The target is a glyoxalase from Brevibacillus laterosporus.

Target sequence: MKRFKVTVQREDVYIIELNELLFSEDWMKQFREEFYDFHTLEQHAEHIAQLRARFGGGRLEGYGVPLINGKTQNFYDHPEAGININIVSEDEECDAYTEELK

Starting minibinder: GVPARILKDEVGAIIEDKDENGNTVKVLILDIKLRDGKAIIGLLQTKYDKNGNVIAEKNSFVPTPADPEKDYIDFTFNLIQ

Predicted starting complex, target first:
Amino acid sequence: MKRFKVTVQREDVYIIELNELLFSEDWMKQFREEFYDFHTLEQHAEHIAQLRARFGGGRLEGYGVPLINGKTQNFYDHPEAGININIVSEDEECDAYTEELK
Amino acid sequence: GVPARILKDEVGAIIEDKDENGNTVKVLILDIKLRDGKAIIGLLQTKYDKNGNVIAEKNSFVPTPADPEKDYIDFTFNLIQ
Repeated sequence: MKRFKVTVQREDVYIIELNELLFSEDWMKQFREEFYDFHTLEQHAEHIAQLRARFGGGRLEGYGVPLINGKTQNFYDHPEAGININIVSEDEECDAYTEELK
Repeated sequence: GVPARILKDEVGAIIEDKDENGNTVKVLILDIKLRDGKAIIGLLQTKYDKNGNVIAEKNSFVPTPADPEKDYIDFTFNLIQ
């Protein structure tokens, strides 16, 4: 068997906007009961960015369908969207670095 | 609570109702998470006055039993005040 260590690098940058009136303490308590132990909007923004980077567009588990760059996504209209993901950059091409292991 | 039925793939569905004062409440299905005979339904409720102005909004979750052999979910929720 030949073995290779492969490192893949990707840097994605987002500006996440959250409607704080919708993401109330009561909502966060319910989110903690069903999903993850987050206590701040910053933690939710981080998680949303990770979901986008890992899974792409569409519905975000626990949140619904966000706006992308201020615009509704295909197949999903939401007149009062609580989440906007502004894409500053996404590194879709990804760099990879390979080292053979002996 | 208010009884409702949705399909398991009806993310984005809107249920419309009225409160005791005639204000319209639209209930948007934000998300449906399915696991092991349970659904977790994310709701956005928006209340409008008689002139169409938004006077209240609330996100919430409704965990409810969900039969894996059915394509629908029956649940109840509390209408936003």

All structures and binding changes described here are computational predictions, not lab measurements.

The first trial makes the swap p.Ile40Tyr in the starting design, which is our reference until a variant beats it. Ile40, on the binder's fourth strand, rests against Glu34 and Phe35 in a target helix. The predicted outcome for binding is a large loss. The variant has no reliable placement on the target, perhaps because a tyrosine ring is too bulky for a space that suits isoleucine.

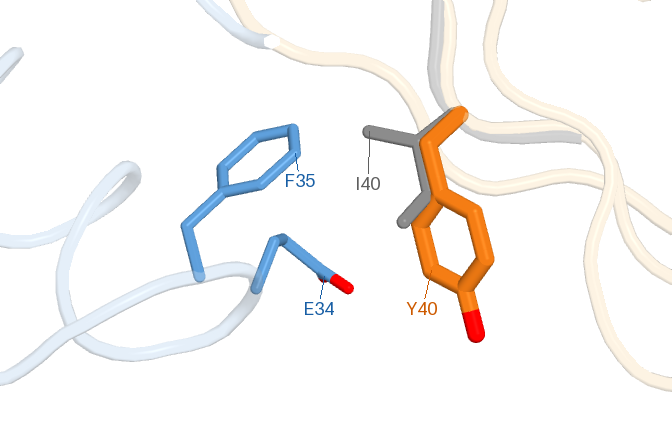
The p.Ile40Tyr variant laid onto the reference pose, with the old side chain in gray, the new one in orange, and target Glu34 and Phe35 in blue. Throughout, dashed lines are the polar contacts of just the one model drawn; the text follows the consensus of the predictions, so the two can differ.

Next comes p.Ser60Arg, on strand 5, where the serine only grazes target Trp27 and Gln30. Versus the reference, this variant is predicted to bind far worse, and no convincing complex emerges. Such light contacts don't explain so large a drop, though a long, charged arginine may be hard to accommodate here.

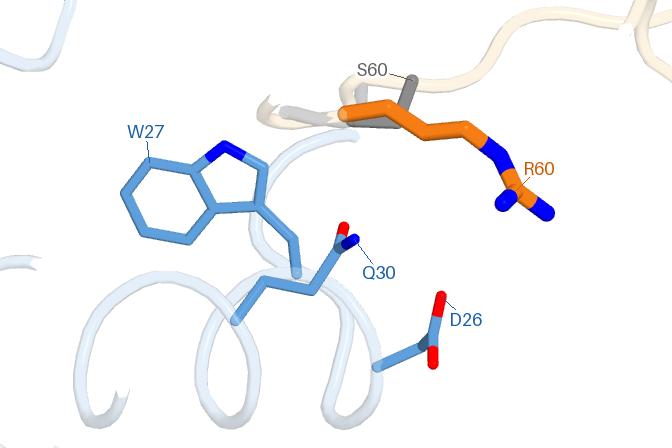
The p.Ser60Arg swap beside target Asp26, Trp27 and Gln30.

On strand 4, p.Leu44Glu replaces a leucine that leans on target Leu22. When it is introduced, modelled binding is greatly weakened, and the binder's position becomes uncertain. A likely reason is that glutamate brings a charge, which prefers water, up against a greasy side chain.

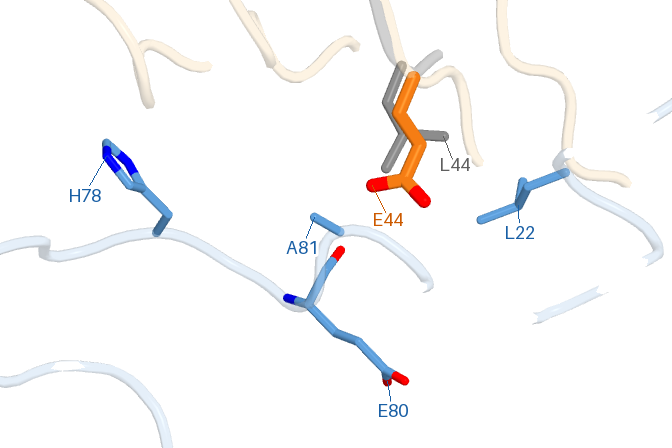
The p.Leu44Glu swap with target Leu22, His78, Glu80 and Ala81.

The p.Asp31Pro trial moves to strand 3. Asp31 sits against Arg59 and Glu61 in a target loop, forming a salt bridge to that arginine and a hydrogen bond to the backbone of target Gly62. Checked in silico, the swap looks like a major downgrade, with no dependable pose. Proline's side chain can make neither polar interaction, and its ring may also distort the strand.

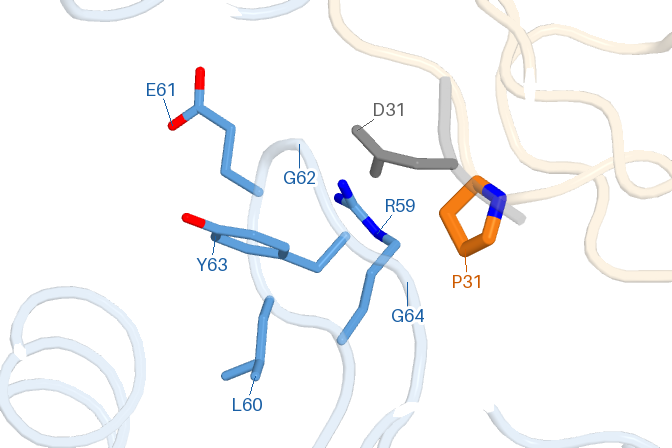
The p.Asp31Pro variant laid onto the reference pose, with target residues Arg59 through Gly64.

With p.Asn59Phe, a strand 5 asparagine that touches target Leu22 and Trp27 becomes aromatic. Predicted binding declines steeply, and the binder can no longer be placed with confidence. Both of those target residues are hydrophobic, so the trouble is probably the size or rigid shape of the ring.

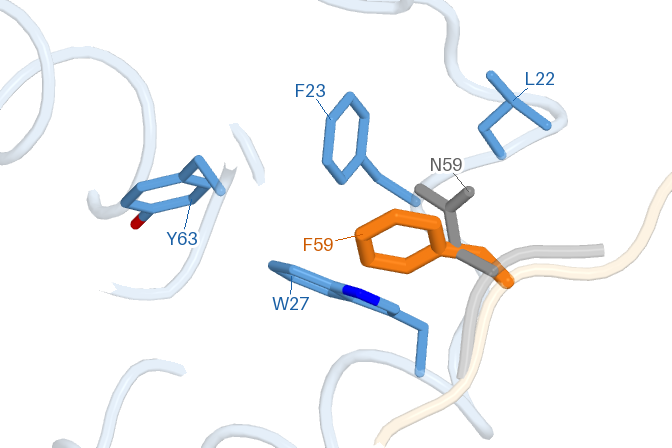
The p.Asn59Phe variant laid onto the reference pose, near target Leu22, Phe23, Trp27 and Tyr63.

In a binder loop, p.Val11Pro changes a valine that lies against target Arg59. The swap appears to boost binding in the model, and this variant becomes the reference. Pro11 still touches the arginine, while binder Glu57 loses its contact with target Leu22. The contacts offer no clear explanation, but proline restricts the backbone and may hold the loop in a useful shape.

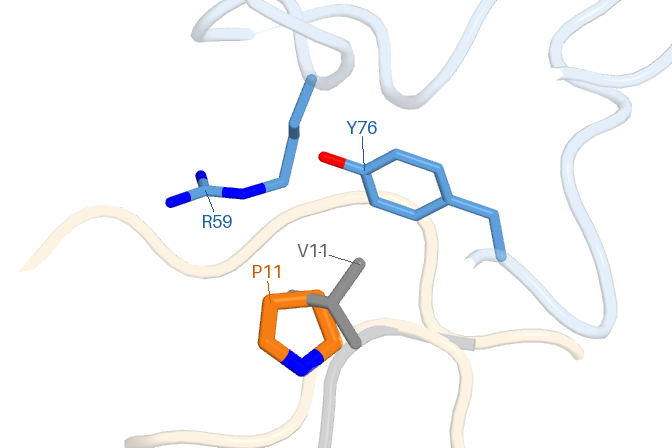
The p.Val11Pro swap with target Arg59 and Tyr76.

The next trial applies p.Asp31His + p.Leu44Met to that new reference. Asp31 holds target Arg59, Glu61 and the Gly62 backbone, and Leu44 meets target Leu22. The computed binding outcome is a loss. His31 keeps the Gly62 hydrogen bond and touches target Phe35 and Tyr63, but gives up Glu61 and the Arg59 salt bridge. Met44 stays on Leu22, while binder Glu57 regains that leucine and hydrogen bonds to target Asn19. The missing salt bridge is a plausible cause, though the two swaps can't be separated.

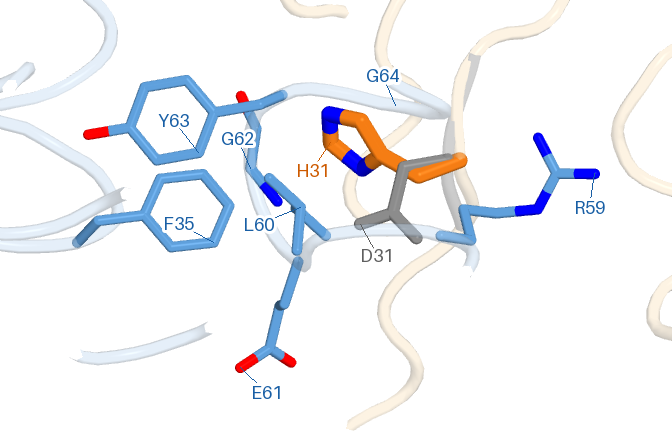
The p.Asp31His swap with target Phe35 and Arg59 through Gly64.

The swap p.Asp31Glu adds one carbon to the acid that links target Arg59 and the Gly62 backbone. Against the reference, it is expected to bind far worse, and no trustworthy pose is found. Since the charge is unchanged, this site seems to depend on exactly where the acid group lands.

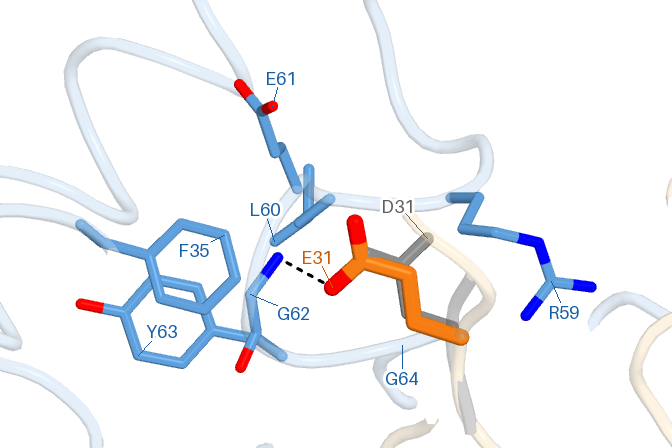
The p.Asp31Glu swap beside target Phe35 and Arg59 through Gly64.

Two strand 3 neighbours change in p.Leu30Tyr + p.Asp31His. Leu30 contacts target Ala81, while Asp31 bonds to target Arg59 and Gly62. With both introduced, predicted binding is severely weakened, and the complex is left undefined. Histidine again removes the negative charge, and tyrosine may add crowding near Ala81, but neither can be assigned the blame alone.

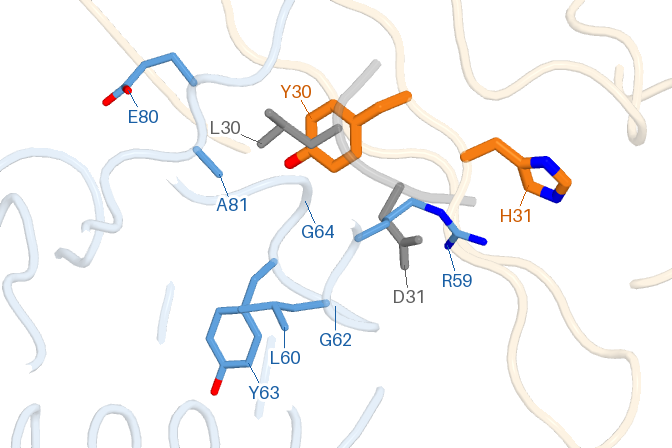
The p.Leu30Tyr + p.Asp31His variant laid onto the reference pose, with target residues including Arg59, Gly62 and Ala81.

In p.Leu30Phe + p.Asn59Asp, the outgoing leucine touches target Ala81, and the asparagine touches target Leu22 and Trp27. In silico, the pair looks like a steep downgrade. There is no credible pose to inspect, but a larger ring at binder position 30, a charge facing hydrophobic residues at 59, or both could be responsible.

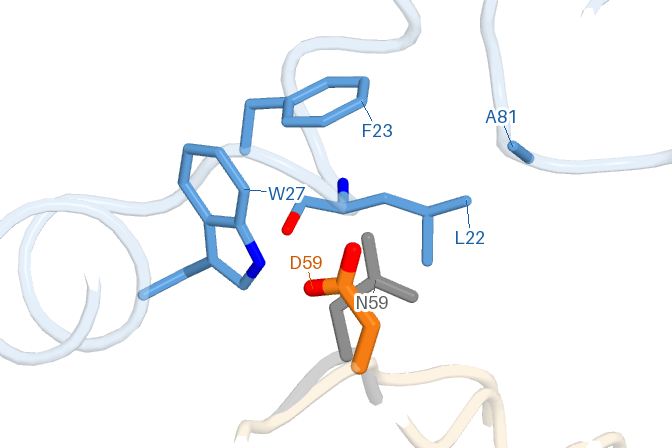
The p.Asn59Asp swap, with the variant laid onto the reference pose, near target Leu22, Phe23, Trp27 and Ala81.

Next is p.Lys38Leu + p.Phe61Tyr. Lys38, on strand 4, forms a salt bridge with target Glu34. Phe61, on strand 5, nestles among target Trp27, Gln30, Phe31, Phe35 and Gly62, with a backbone hydrogen bond to Gln30. Modelled binding declines sharply, and the binder finds no definite position. The cost may come from losing the salt bridge, from pushing a hydroxyl into a largely aromatic pocket, or from both.

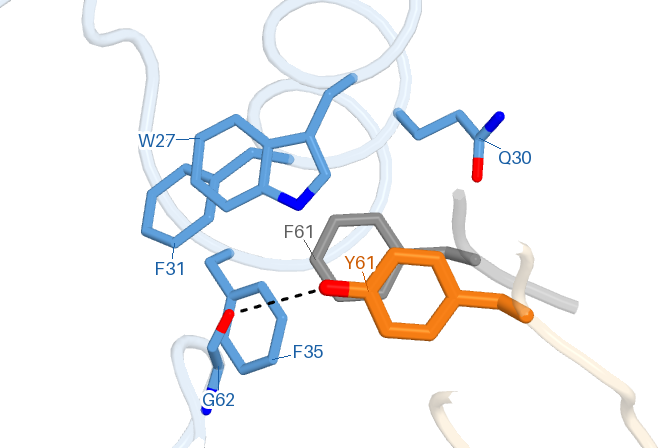
The p.Phe61Tyr swap among target Trp27, Gln30, Phe31, Phe35 and Gly62.

Back on strand 3, p.Leu28Lys replaces a leucine resting on target His78. By the prediction, the swap appears neutral, so the reference keeps its leucine. Lys28 touches target Pro79 instead, and binder Glu57 picks up target Leu22. This spot is probably open enough for lysine to lay its carbon chain on the target and leave its charge in water.

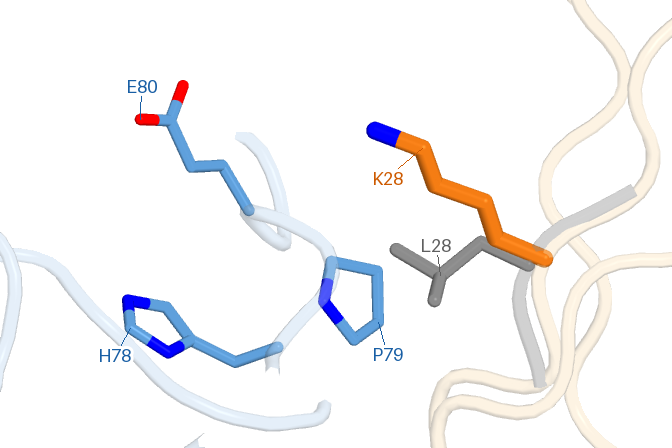
The p.Leu28Lys swap with target His78, Pro79 and Glu80.

Along the same strand, p.Lys33Val removes a lysine that touches target Phe35 and forms a salt bridge with target Glu61. The predicted outcome is a gain in binding, and Val33 joins Pro11 in the reference. Valine contacts both target residues without the salt bridge, while binder Ile14 loses touch with target His78. Valine favors strands and offers Phe35 a compact nonpolar surface, which may be worth more than the charge pair.

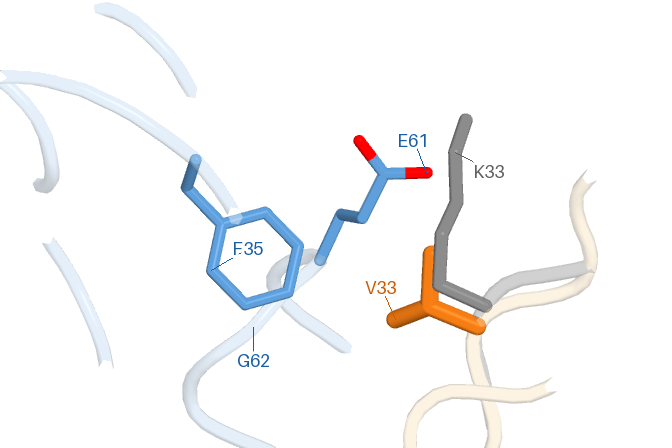
The p.Lys33Val swap with target Phe35, Glu61 and Gly62.

The p.Phe61Arg trial returns to the binder ring surrounded by target Trp27, Gln30, Phe31, Phe35 and Gly62. Versus the updated reference, the variant is predicted to bind far worse. No reliable arrangement of the two proteins emerges, likely because this mostly nonpolar pocket is a poor home for a charged side chain.

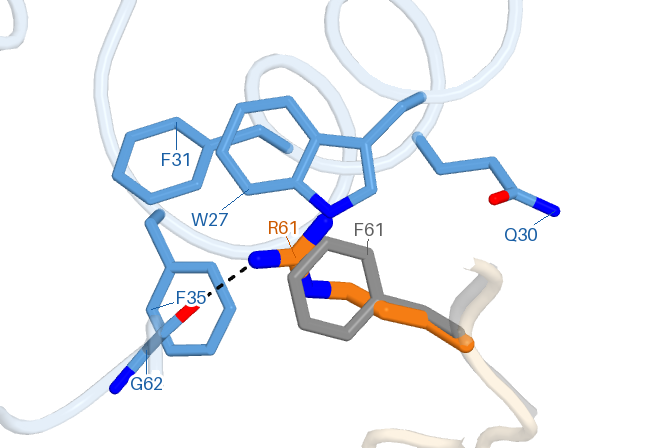
The p.Phe61Arg swap among target Trp27, Gln30, Phe31, Phe35 and Gly62.

With p.Phe61Trp, the residue in that same aromatic pocket takes on a double ring. Computed binding is greatly weakened. Trp61 keeps the backbone hydrogen bond to target Gln30 and still touches Trp27, Phe35 and Gly62, but loses target Phe31. The larger ring probably can't seat as phenylalanine does, suggesting that the pocket selects for shape as well as chemistry.

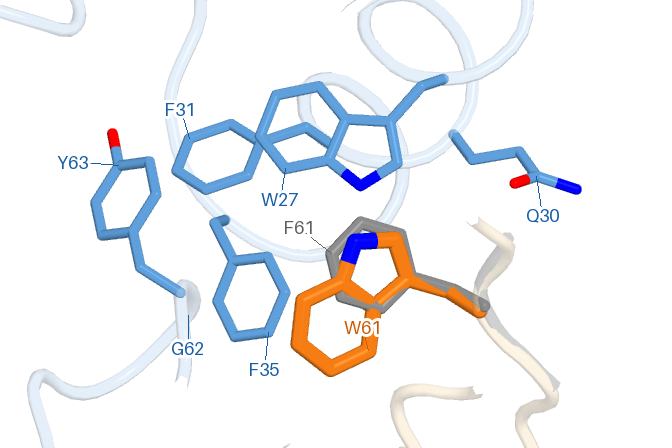
The p.Phe61Trp swap with target Trp27, Gln30, Phe31, Phe35, Gly62 and Tyr63.

The swap p.Asp31Asn puts an amide in place of the acid that pairs with target Arg59 and bonds to the Gly62 backbone. Checked in silico, it looks like a downgrade. Asn31 touches both target residues and keeps the hydrogen bond, but the salt bridge is gone. Because the two side chains are so close in shape, the charge is probably what makes the difference.

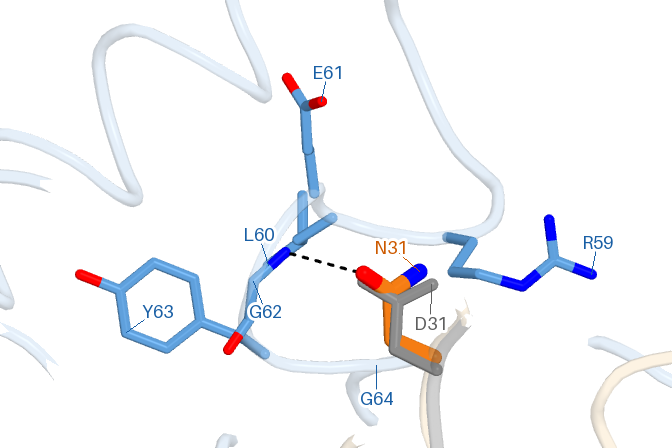
The p.Asp31Asn swap with target residues Arg59 through Gly64.

The pair p.Gly42Leu + p.Asn59Leu spans strands 4 and 5. Gly42 has no consistent contact with the target, and Asn59 lies against target Leu22 and Trp27. When both swaps enter the reference, predicted binding improves, and both are kept. Leu42 reaches target Tyr63, and Leu59 adds target Phe23 to the asparagine's partners. Elsewhere, binder Asp31 now touches target Gly64, and binder Arg35 forms a salt bridge with target Glu61. The leucines plausibly fill out a hydrophobic patch, though neither is tested alone.

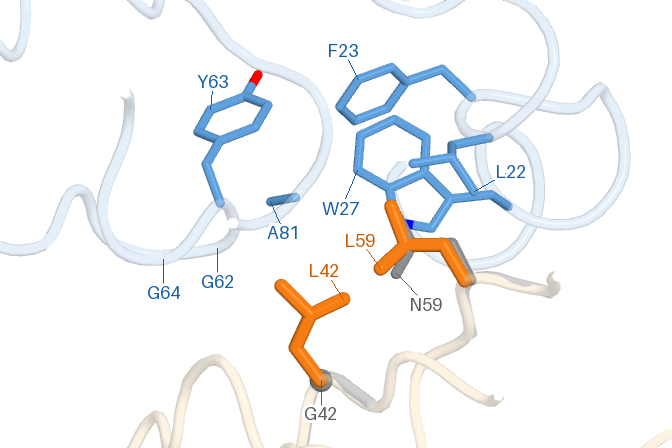
The p.Gly42Leu + p.Asn59Leu swaps with target residues including Leu22, Phe23, Trp27 and Tyr63.

The best design of the series carries p.Val11Pro + p.Lys33Val + p.Gly42Leu + p.Asn59Leu. Its interface is modelled with confidence, and its predicted binding is far better than that of the start.

Final sequence: GVPARILKDEPGAIIEDKDENGNTVKVLILDIVLRDGKAIILLLQTKYDKNGNVIAEKLSFVPTPADPEKDYIDFTFNLIQ

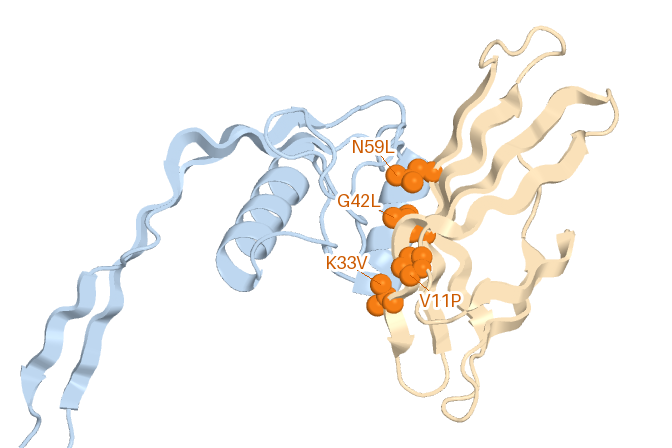
The whole final complex, with the target in pale blue, the binder in pale orange, and side chains that differ from the start as orange spheres.

So what does this target want from a binder? The predictions favor closely fitted hydrophobic side chains across its aromatic surface. Binder Phe61 suits the pocket lined by target Trp27, Phe31 and Phe35, while binder Ile40 and Val33 also cover Phe35. Leucines at binder positions 42 and 59, taken together, extend that coverage to target Tyr63 and Phe23.

At the target's loop, the predictions favor a short acid at binder position 31, where aspartate engages both target Arg59 and the Gly62 backbone, along with proline at binder position 11. Binder Lys38 and Arg35 pair with target Glu34 and Glu61, though their individual worth is untested, and binder position 28 accepts leucine or lysine.

The same predictions argue against large rings at binder positions 40 and 59, glutamate at 44, arginine at 60, and arginine or tryptophan at 61, and against lengthening or neutralizing the acid at 31.